The target was the ZU5 domain of the mouse netrin receptor UNC5B: SSVSGTFGCLGGRLSLPGTGVSLLVPNGAIPQGKFYDLYLHINKAESTLPLSEGSQTVLSPSVTCGPTGLLLCRPVVLTVPHCAEVIAGDWIFQLKTQAHQGHWEEVVTLDEETLNTPCYCQLEAKSCHILLDQLGTYVFMGES

The starting minibinder was: GLEEELEELYEWFKEVAKELVSEEDMDLLEEVFEEFAEELEEKGEPISMSTYRELRKRFFRKLR

Computed backbone of the complex, before any changes:
């Protein structure tokens, strides 16, 4: 599943219909006079995910918004669904991003500390809203 | 100038906040913006991507 579009300084929204995945590009995130071809897709093959450490589990599809590595002038919002219907209070939720060479890096841990994190995740019952600096590949994970 | 840059910061803030939070939290977040804007005006520093990142950080510190 994928979608693409051309966006300028007025921004806009790129959505994958029926999936709950979208990318909001705020006004001014793209410089005046510039146009970028942005894309958004769900990665169907999760064979490249890192091996779980302890009780880690994948809670969302792996989503790529691109061009990978693109830094915009203002943070943007990526929305992804999650299948964690377990609101037990024992889970630690993490956002991970995939580095250029394929390994996964932690971006933020929702339960521990957010004051110095490079992004913010707002977790809702069935979706997560992620305020990002850099386009790339992201997955939402849980640890119990 | 700074006034125009602050208006752009505020419009970004409103646009992303509407995506992230409910209307109940919007007044709290407006307060965060006003305090931050006063600091920026007092210091007179130009607004950059780091300014947007700092506002993002304060935004979510307030919601914790």
């Amino acid at each position: 599943s994928s979608v693409s579009g051309t966006f300028g300084c007025l921004g806009g929204r790129l959505s994958l219909p029926g999936t709950g995945v979208s990318l909001l590009v705020p006004n001014g995130a793209i410089p005046q006079g510039k146009f970028y071809d942005l894309y958004l897709h769900i990665n169907k093959a999760e064979s490249t995910l890192p091996l779980s450490e302890g009780s880690q589990t994948v809670l969302s599809p792996s989503v790529t918004c691109g061009p990978t590595g693109l830094l915009l002038c203002r943070p943007v919002v990526l929305t992804v669904p999650h299948c964690a219907e377990v609101i037990a209070g024992d889970w630690i939720f993490q956002l991970k991003t995939q580095a250029h060479q394929g390994h996964w890096e932690e971006v933020v841990t929702l339960d521990e500390e957010t004051l110095n994190t490079p992004c913010y995740c707002q977790l809702e019952a069935k979706s997560c809203h992620i305020l990002l600096d850099q386009l790339g590949t992201y997955v939402f994970m849980g640890e119990s | 100038g700074l006034e125009e840059e602050l208006e752009e910061l505020y419009e970004w803030f409103k646009e992303v906040a509407k995506e992230l939070v409910s209307e109940e939290d919007m007044d709290l977040l407006e307060e965060v913006f006003e305090e931050f804007a006063e600091e920026l005006e007092e210091k007179g520093e130009p607004i950059s991507m780091s300014t947007y990142r700092e506002l993002r950080k304060r935004f979510f510190r307030k919601l914790r």

Every gain, loss or lack of change described here, like every structure, was computed rather than measured.

The first variant combined p.Leu20Ile, p.Leu40Gln and p.Ser48Thr. Of the original residues, only Leu20 had a steady contact, with target His129. Predicted binding was essentially unchanged, and the starting design remained the running best. Ile20 also reached target Val77, Gln122 and Leu131, but binder Arg56 lost polar contacts, possibly offsetting the added packing.

The next variant joined p.Leu20Ile and p.Ser48Thr with p.Asp27Glu, at another position without steady contact. It was expected to enhance affinity and became the running best. Ile20 packed against target Val77, Gln122 and His129, and binder Arg64 gained a salt bridge to target Asp111. The branched isoleucine may have helped, but the contacts did not clearly explain why two such similar variants fared differently.

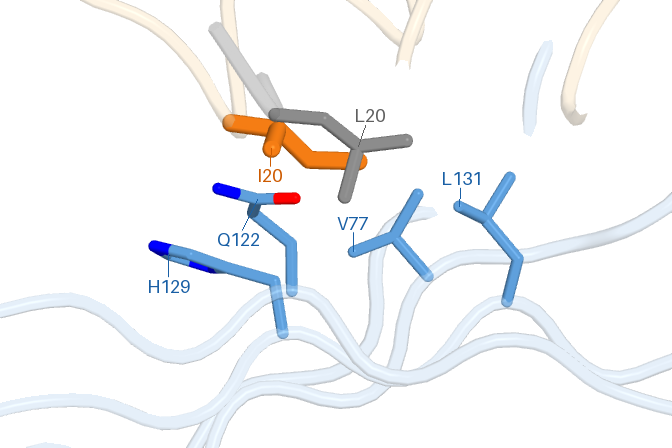
The replacement p.Leu20Ile in the first variant, with the old side chain gray, the new one orange, and target Val77, Gln122, His129 and Leu131 blue. Dashes in these pictures mark polar contacts in a single prediction; the text follows the consensus of the predictions, so the two can differ.



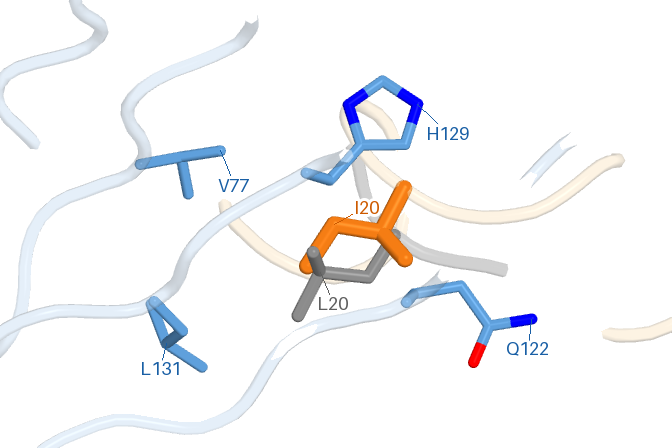
The replacement p.Leu20Ile in the second variant, beside target Val77, Gln122, His129 and Leu131.

The replacements p.Glu19Thr, p.Met49Tyr and p.Arg56Ser followed. Glu19 and Arg56 had formed salt bridges with target Arg13 and Asp133, respectively, while Met49 lay against target Cys73 through Pro75 and Asp133. The calculation showed no clear preference. Thr19 hydrogen-bonded to Arg13 and Tyr49 to Asp133, perhaps compensating for the lost ion pairs.

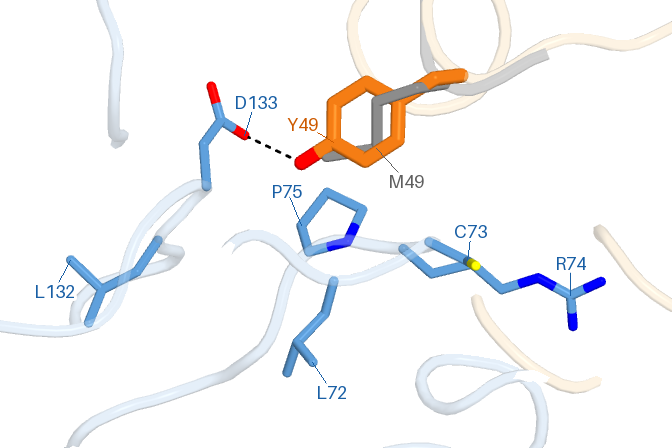
The replacement p.Met49Tyr near target Cys73, Arg74, Pro75 and Asp133.

Another variant carried p.Glu15Ile, p.Val16Ile and p.Arg64His. Glu15 had touched target Pro26 and Asn27, Val16 target Val77 and Leu131, and Arg64 chiefly target Asp111 and Glu113. Expected affinity stayed about level. Ile15 met target Leu24 and Pro26, and Ile16 kept the valine's partners. His64 lost the salt bridges, but binder Arg61 paired with Glu113, a possible substitute.

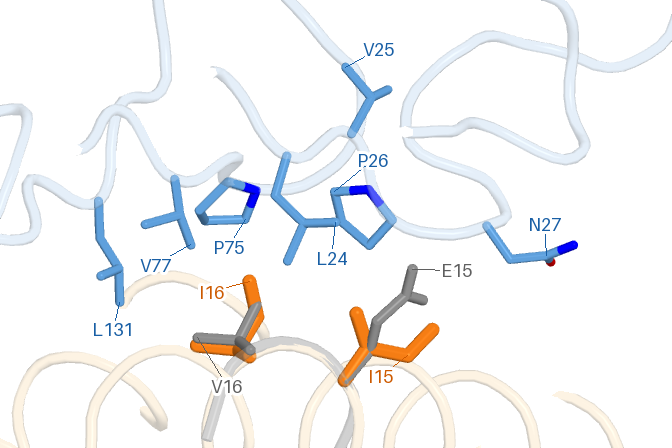
The replacements p.Val16Ile and p.Glu15Ile near target Leu24, Pro26, Val77 and Leu131.

With p.Met49Ala, p.Tyr52Asp and p.Arg64Lys, the changes fell on two residues covering target Arg74 and Pro75 and on the salt-bridged terminal arginine. Predicted binding was weaker. The binder shifted: Ala49 had no steady partner, Lys64 met target Asn116, and Asp52 paired with Arg74 while binder Glu8 lost that pairing. The new ion pair probably could not repay the lost packing and salt bridges.

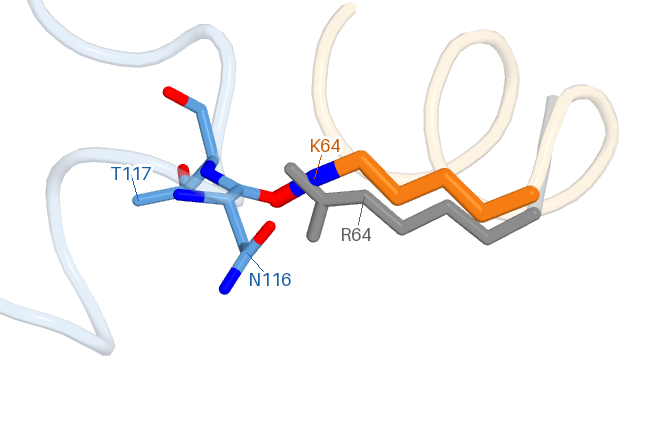
The replacement p.Arg64Lys near target Asn116 and Thr117, with the old binder superposed on the new pose.

Among p.Leu28Val, p.Leu40Glu and p.Lys57Gln, only the third altered an interface residue, which rested on target Leu115 and Tyr120. The predicted effect was neutral. Gln57 retained both partners and hydrogen-bonded to Tyr120, suggesting that a positive charge was dispensable there.

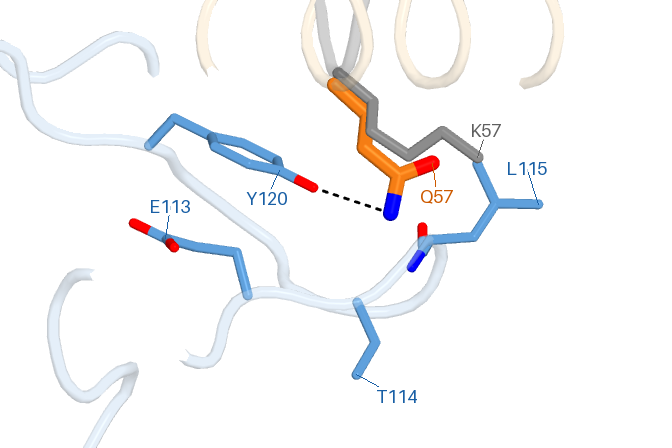
The replacement p.Lys57Gln beside target Leu115 and Tyr120.

Next came p.Val16Asp, p.Arg56Tyr and p.Lys57Phe. Val16 had packed against target Val77 and Leu131, Arg56 had bonded to target Asp133 and nearby backbone, and Lys57 had touched target Leu115 and Tyr120. The set was predicted to diminish binding sharply. No reliable binding geometry emerged. Burying aspartate against a nonpolar patch was a plausible cause, since a carboxylate gives up water reluctantly, though the new rings may have contributed.

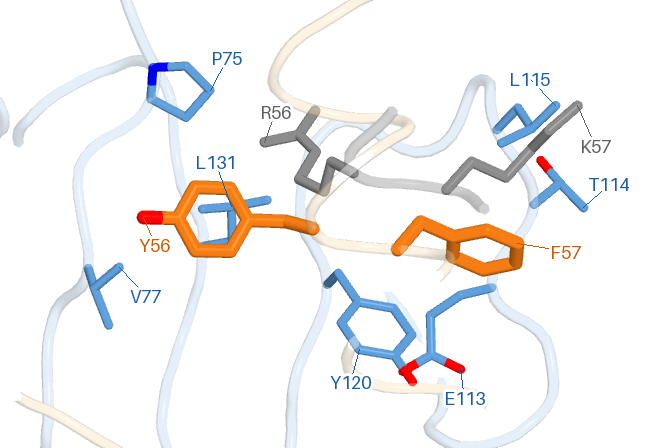
The replacements p.Arg56Tyr and p.Lys57Phe near target Leu115, Tyr120 and Leu131.

A further variant introduced p.Trp12Ile, p.Glu19Met and p.Phe60Ile. Trp12 had nestled among target Pro26, Arg74, Pro75 and Leu131, hydrogen-bonding to the Pro75 backbone. Glu19 had paired with target Arg13, and Phe60 had covered target Tyr120 through Gln122 and Leu131. The calculation strongly disfavored the variant and left its placement uncertain. Losing two broad aromatic surfaces probably mattered, although no replacement was tested alone.

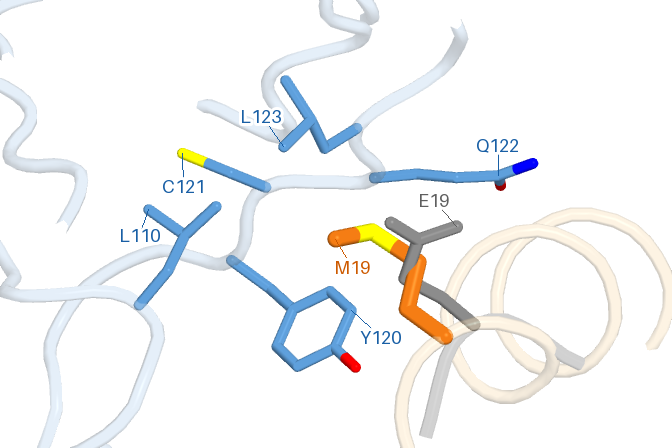
The replacement p.Glu19Met near target Tyr120, Cys121 and Gln122, with the old binder superposed on the new pose.

The combination p.Trp12Leu, p.Glu15Asn and p.Arg64His altered residues that had hydrogen-bonded to the target backbone at Pro75, Asn27 and Cys121, respectively. Predicted binding was far weaker, and new contacts could not be assigned. His64 had been tolerated earlier, so suspicion fell mainly on the loss of Trp12: leucine, like isoleucine, lacks both the indole's flat face and its hydrogen-bond donor.

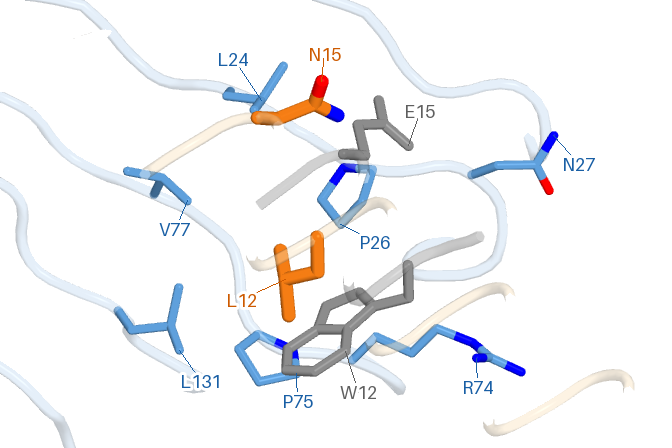
The replacements p.Trp12Leu and p.Glu15Asn near target Pro26, Asn27, Arg74 and Pro75.

In p.Glu15Phe, p.Glu19Tyr and p.Met49Leu, the outgoing glutamates had bonded to target Asn27 and Arg13, and the methionine had lain along the target's Pro75 loop. These replacements were expected to reduce affinity greatly. The complex could not be modelled with confidence. Binder positions 15 and 19 had accepted isoleucine and threonine, so two bulky rings on adjacent helical turns may have crowded the interface.

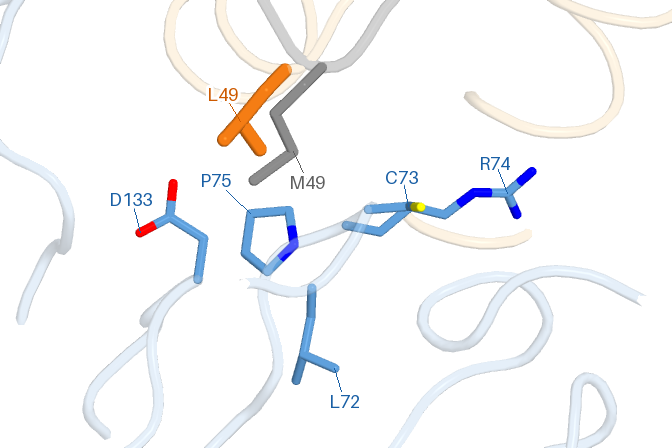
The replacement p.Met49Leu near target Cys73, Arg74, Pro75 and Asp133.

The replacements p.Leu40Glu, p.Glu42Lys and p.Glu54Met involved two noncontacting residues of the second helix and Glu54, which grazed target Leu115. Predicted binding hardly moved. Met54 settled against Leu115 while binder Lys57 lost that contact, apparently an even exchange.

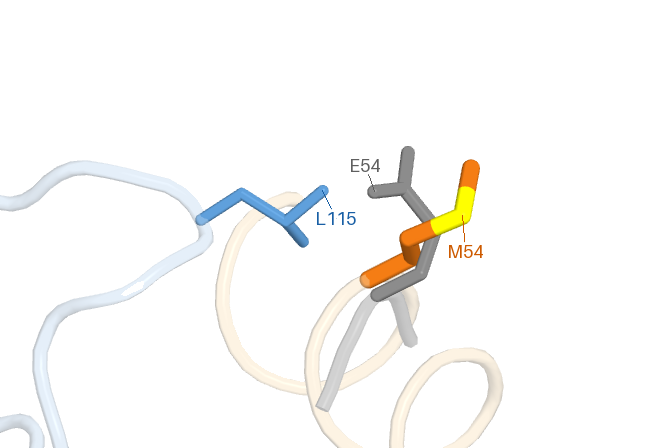
The replacement p.Glu54Met beside target Leu115.

The pair p.Glu24Lys and p.Lys57Arg changed a noncontacting glutamate and the lysine resting on target Leu115 and Tyr120. It was slightly favored by the calculation and became the running best. Arg57 kept the same partners and Lys24 had none, so the contacts left this small gain unexplained.

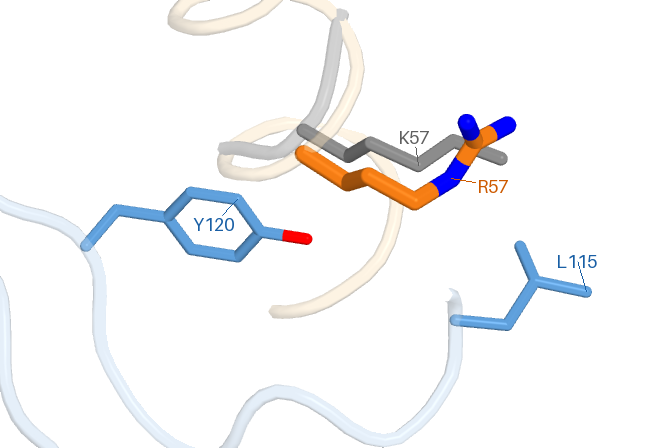
The replacement p.Lys57Arg beside target Leu115 and Tyr120.

On that background came p.Tyr52Arg, p.Arg57Gln and p.Leu63Ile. Tyr52 had engaged target Arg74 and Pro75, Arg57 target Leu115 and Tyr120, and Leu63 target Gln122. The variant was predicted to boost binding, and all three replacements were carried forward. Gln57 packed along target Glu113 through Leu115 and hydrogen-bonded to the Glu113 backbone, while binder Arg56 gained a bond to the backbone of target Thr114. Ile63 made no steady contact, and Arg52 lay against Arg74 despite their like charges. A closer fit to the target's Glu113 loop may have outweighed that repulsion, although Gln57 had earlier appeared in a neutral variant and could not be credited alone.

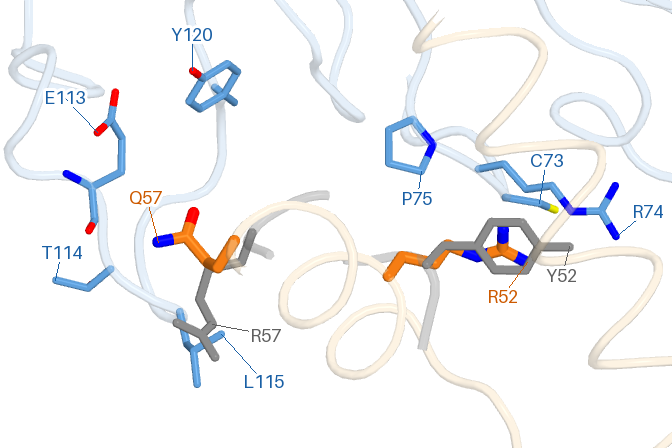
The replacements p.Arg57Gln and p.Tyr52Arg near target Arg74, Glu113, Thr114 and Leu115.

The following variant contained p.Lys18Gly, p.Glu54Arg and p.Gln57Lys. Lys18 had no steady partner, Glu54 touched target Leu115, and Gln57 held the surrounding loop. Predicted binding was slightly weaker. Arg54 and Lys57 touched only Leu115, and binder positions 57 and 61 lost their bonds to the backbone of target Glu113. Those losses, or glycine's low helix propensity, could account for the decline.

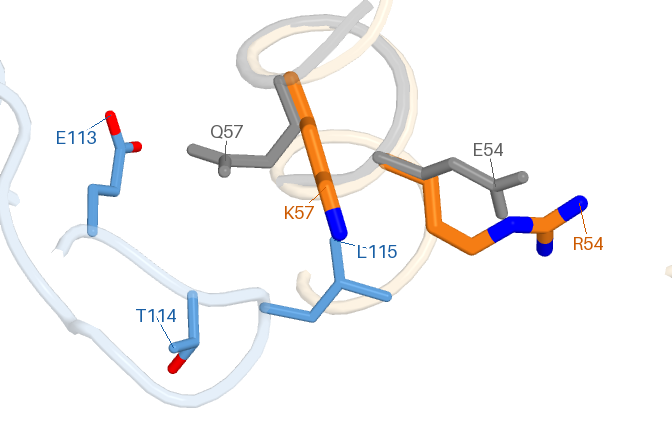
The replacements p.Gln57Lys and p.Glu54Arg beside target Glu113, Thr114 and Leu115.

Three arginines were exchanged in p.Arg53Lys, p.Arg56Val and p.Arg64Lys. Arg53 had touched target Pro118, Arg56 had bonded to the target backbone at Thr114 and Thr117, and Arg64 had bridged target Asp111 and Glu113. The calculation disfavored the result. Lys53 gained a salt bridge to target Asp133, but Val56 kept only the packing against target Tyr120 and Leu131, and Lys64 merely brushed target Gln122. Earlier variants had tolerated losing either Arg56 or Arg64, so their joint loss may have been harder to offset.

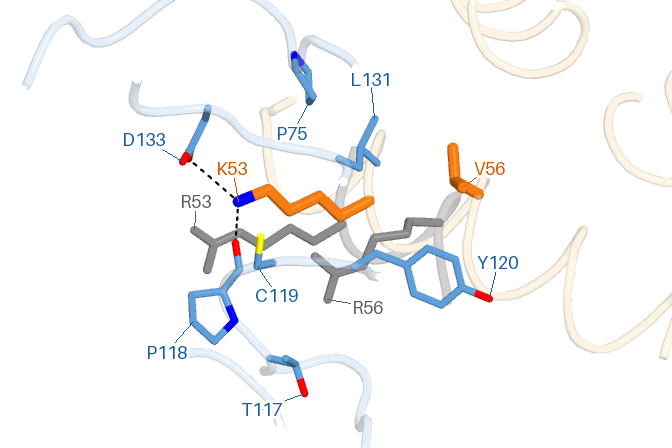
The replacements p.Arg53Lys and p.Arg56Val near target Pro118, Tyr120, Leu131 and Asp133.

Another set comprised p.Glu8Asp, p.Ile20Leu and p.Gln57Lys. Glu8 had paired with target Arg74, Ile20 had touched target Val77, Gln122 and His129, and Gln57 had bonded to target Glu113. It was expected to reduce affinity severely. Asp8 scarcely reached Arg74 and Lys57 retained only target Leu115, whereas Leu20 kept its predecessor's partners and added target Tyr120. Since Lys57 had previously accompanied only a slight decline, the shortened acid was a likely contributor.

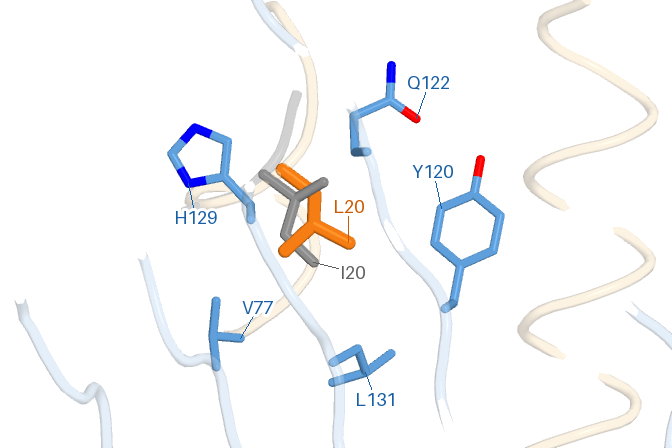
The replacement p.Ile20Leu near target Val77, Tyr120, Gln122 and His129.

The best design overall carried p.Leu20Ile, p.Glu24Lys, p.Asp27Glu, p.Ser48Thr, p.Tyr52Arg, p.Lys57Gln and p.Leu63Ile, and its predicted binding was far stronger than that of the starting design. Its sequence was: GLEEELEELYEWFKEVAKEIVSEKDMELLEEVFEEFAEELEEKGEPITMSTRRELRQRFFRKIR

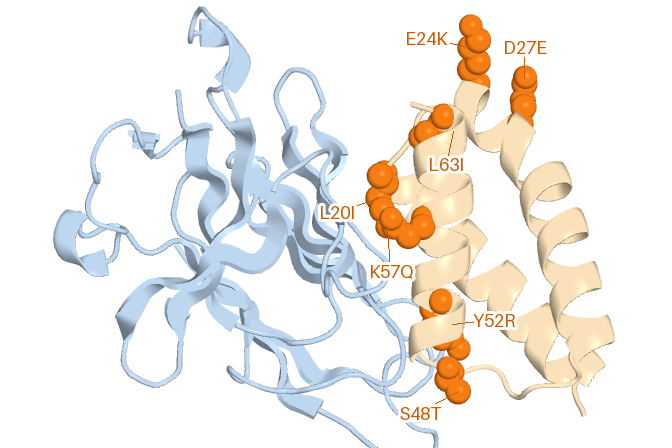
The final complex, with the target pale blue, the binder pale orange, and side chains differing from the start as orange spheres.

The predictions favored an interface carried mainly by the binder's first and third helices. On the first, they favored tryptophan at 12 against target Pro26, Arg74 and Pro75, and branched nonpolar residues at 16 and 20 over target Val77. Flanking glutamates at 8 and 19 reached target Arg74 and Arg13, although threonine was tolerated at 19. On the third helix and its tail, they favored a sizeable side chain at 49 against target Pro75, phenylalanine at 60 against target Tyr120, and long hydrogen-bond donors (Arg56, Gln57, Arg61 and Arg64) along the target loop from Asp111 to Thr117. The changes to avoid, each inferred from combined replacements, were an aliphatic residue at 12, a charge at 16, a shorter acid at 8, paired aromatic rings at 15 and 19, small residues at both 49 and 52, and the loss of several interface arginines at once.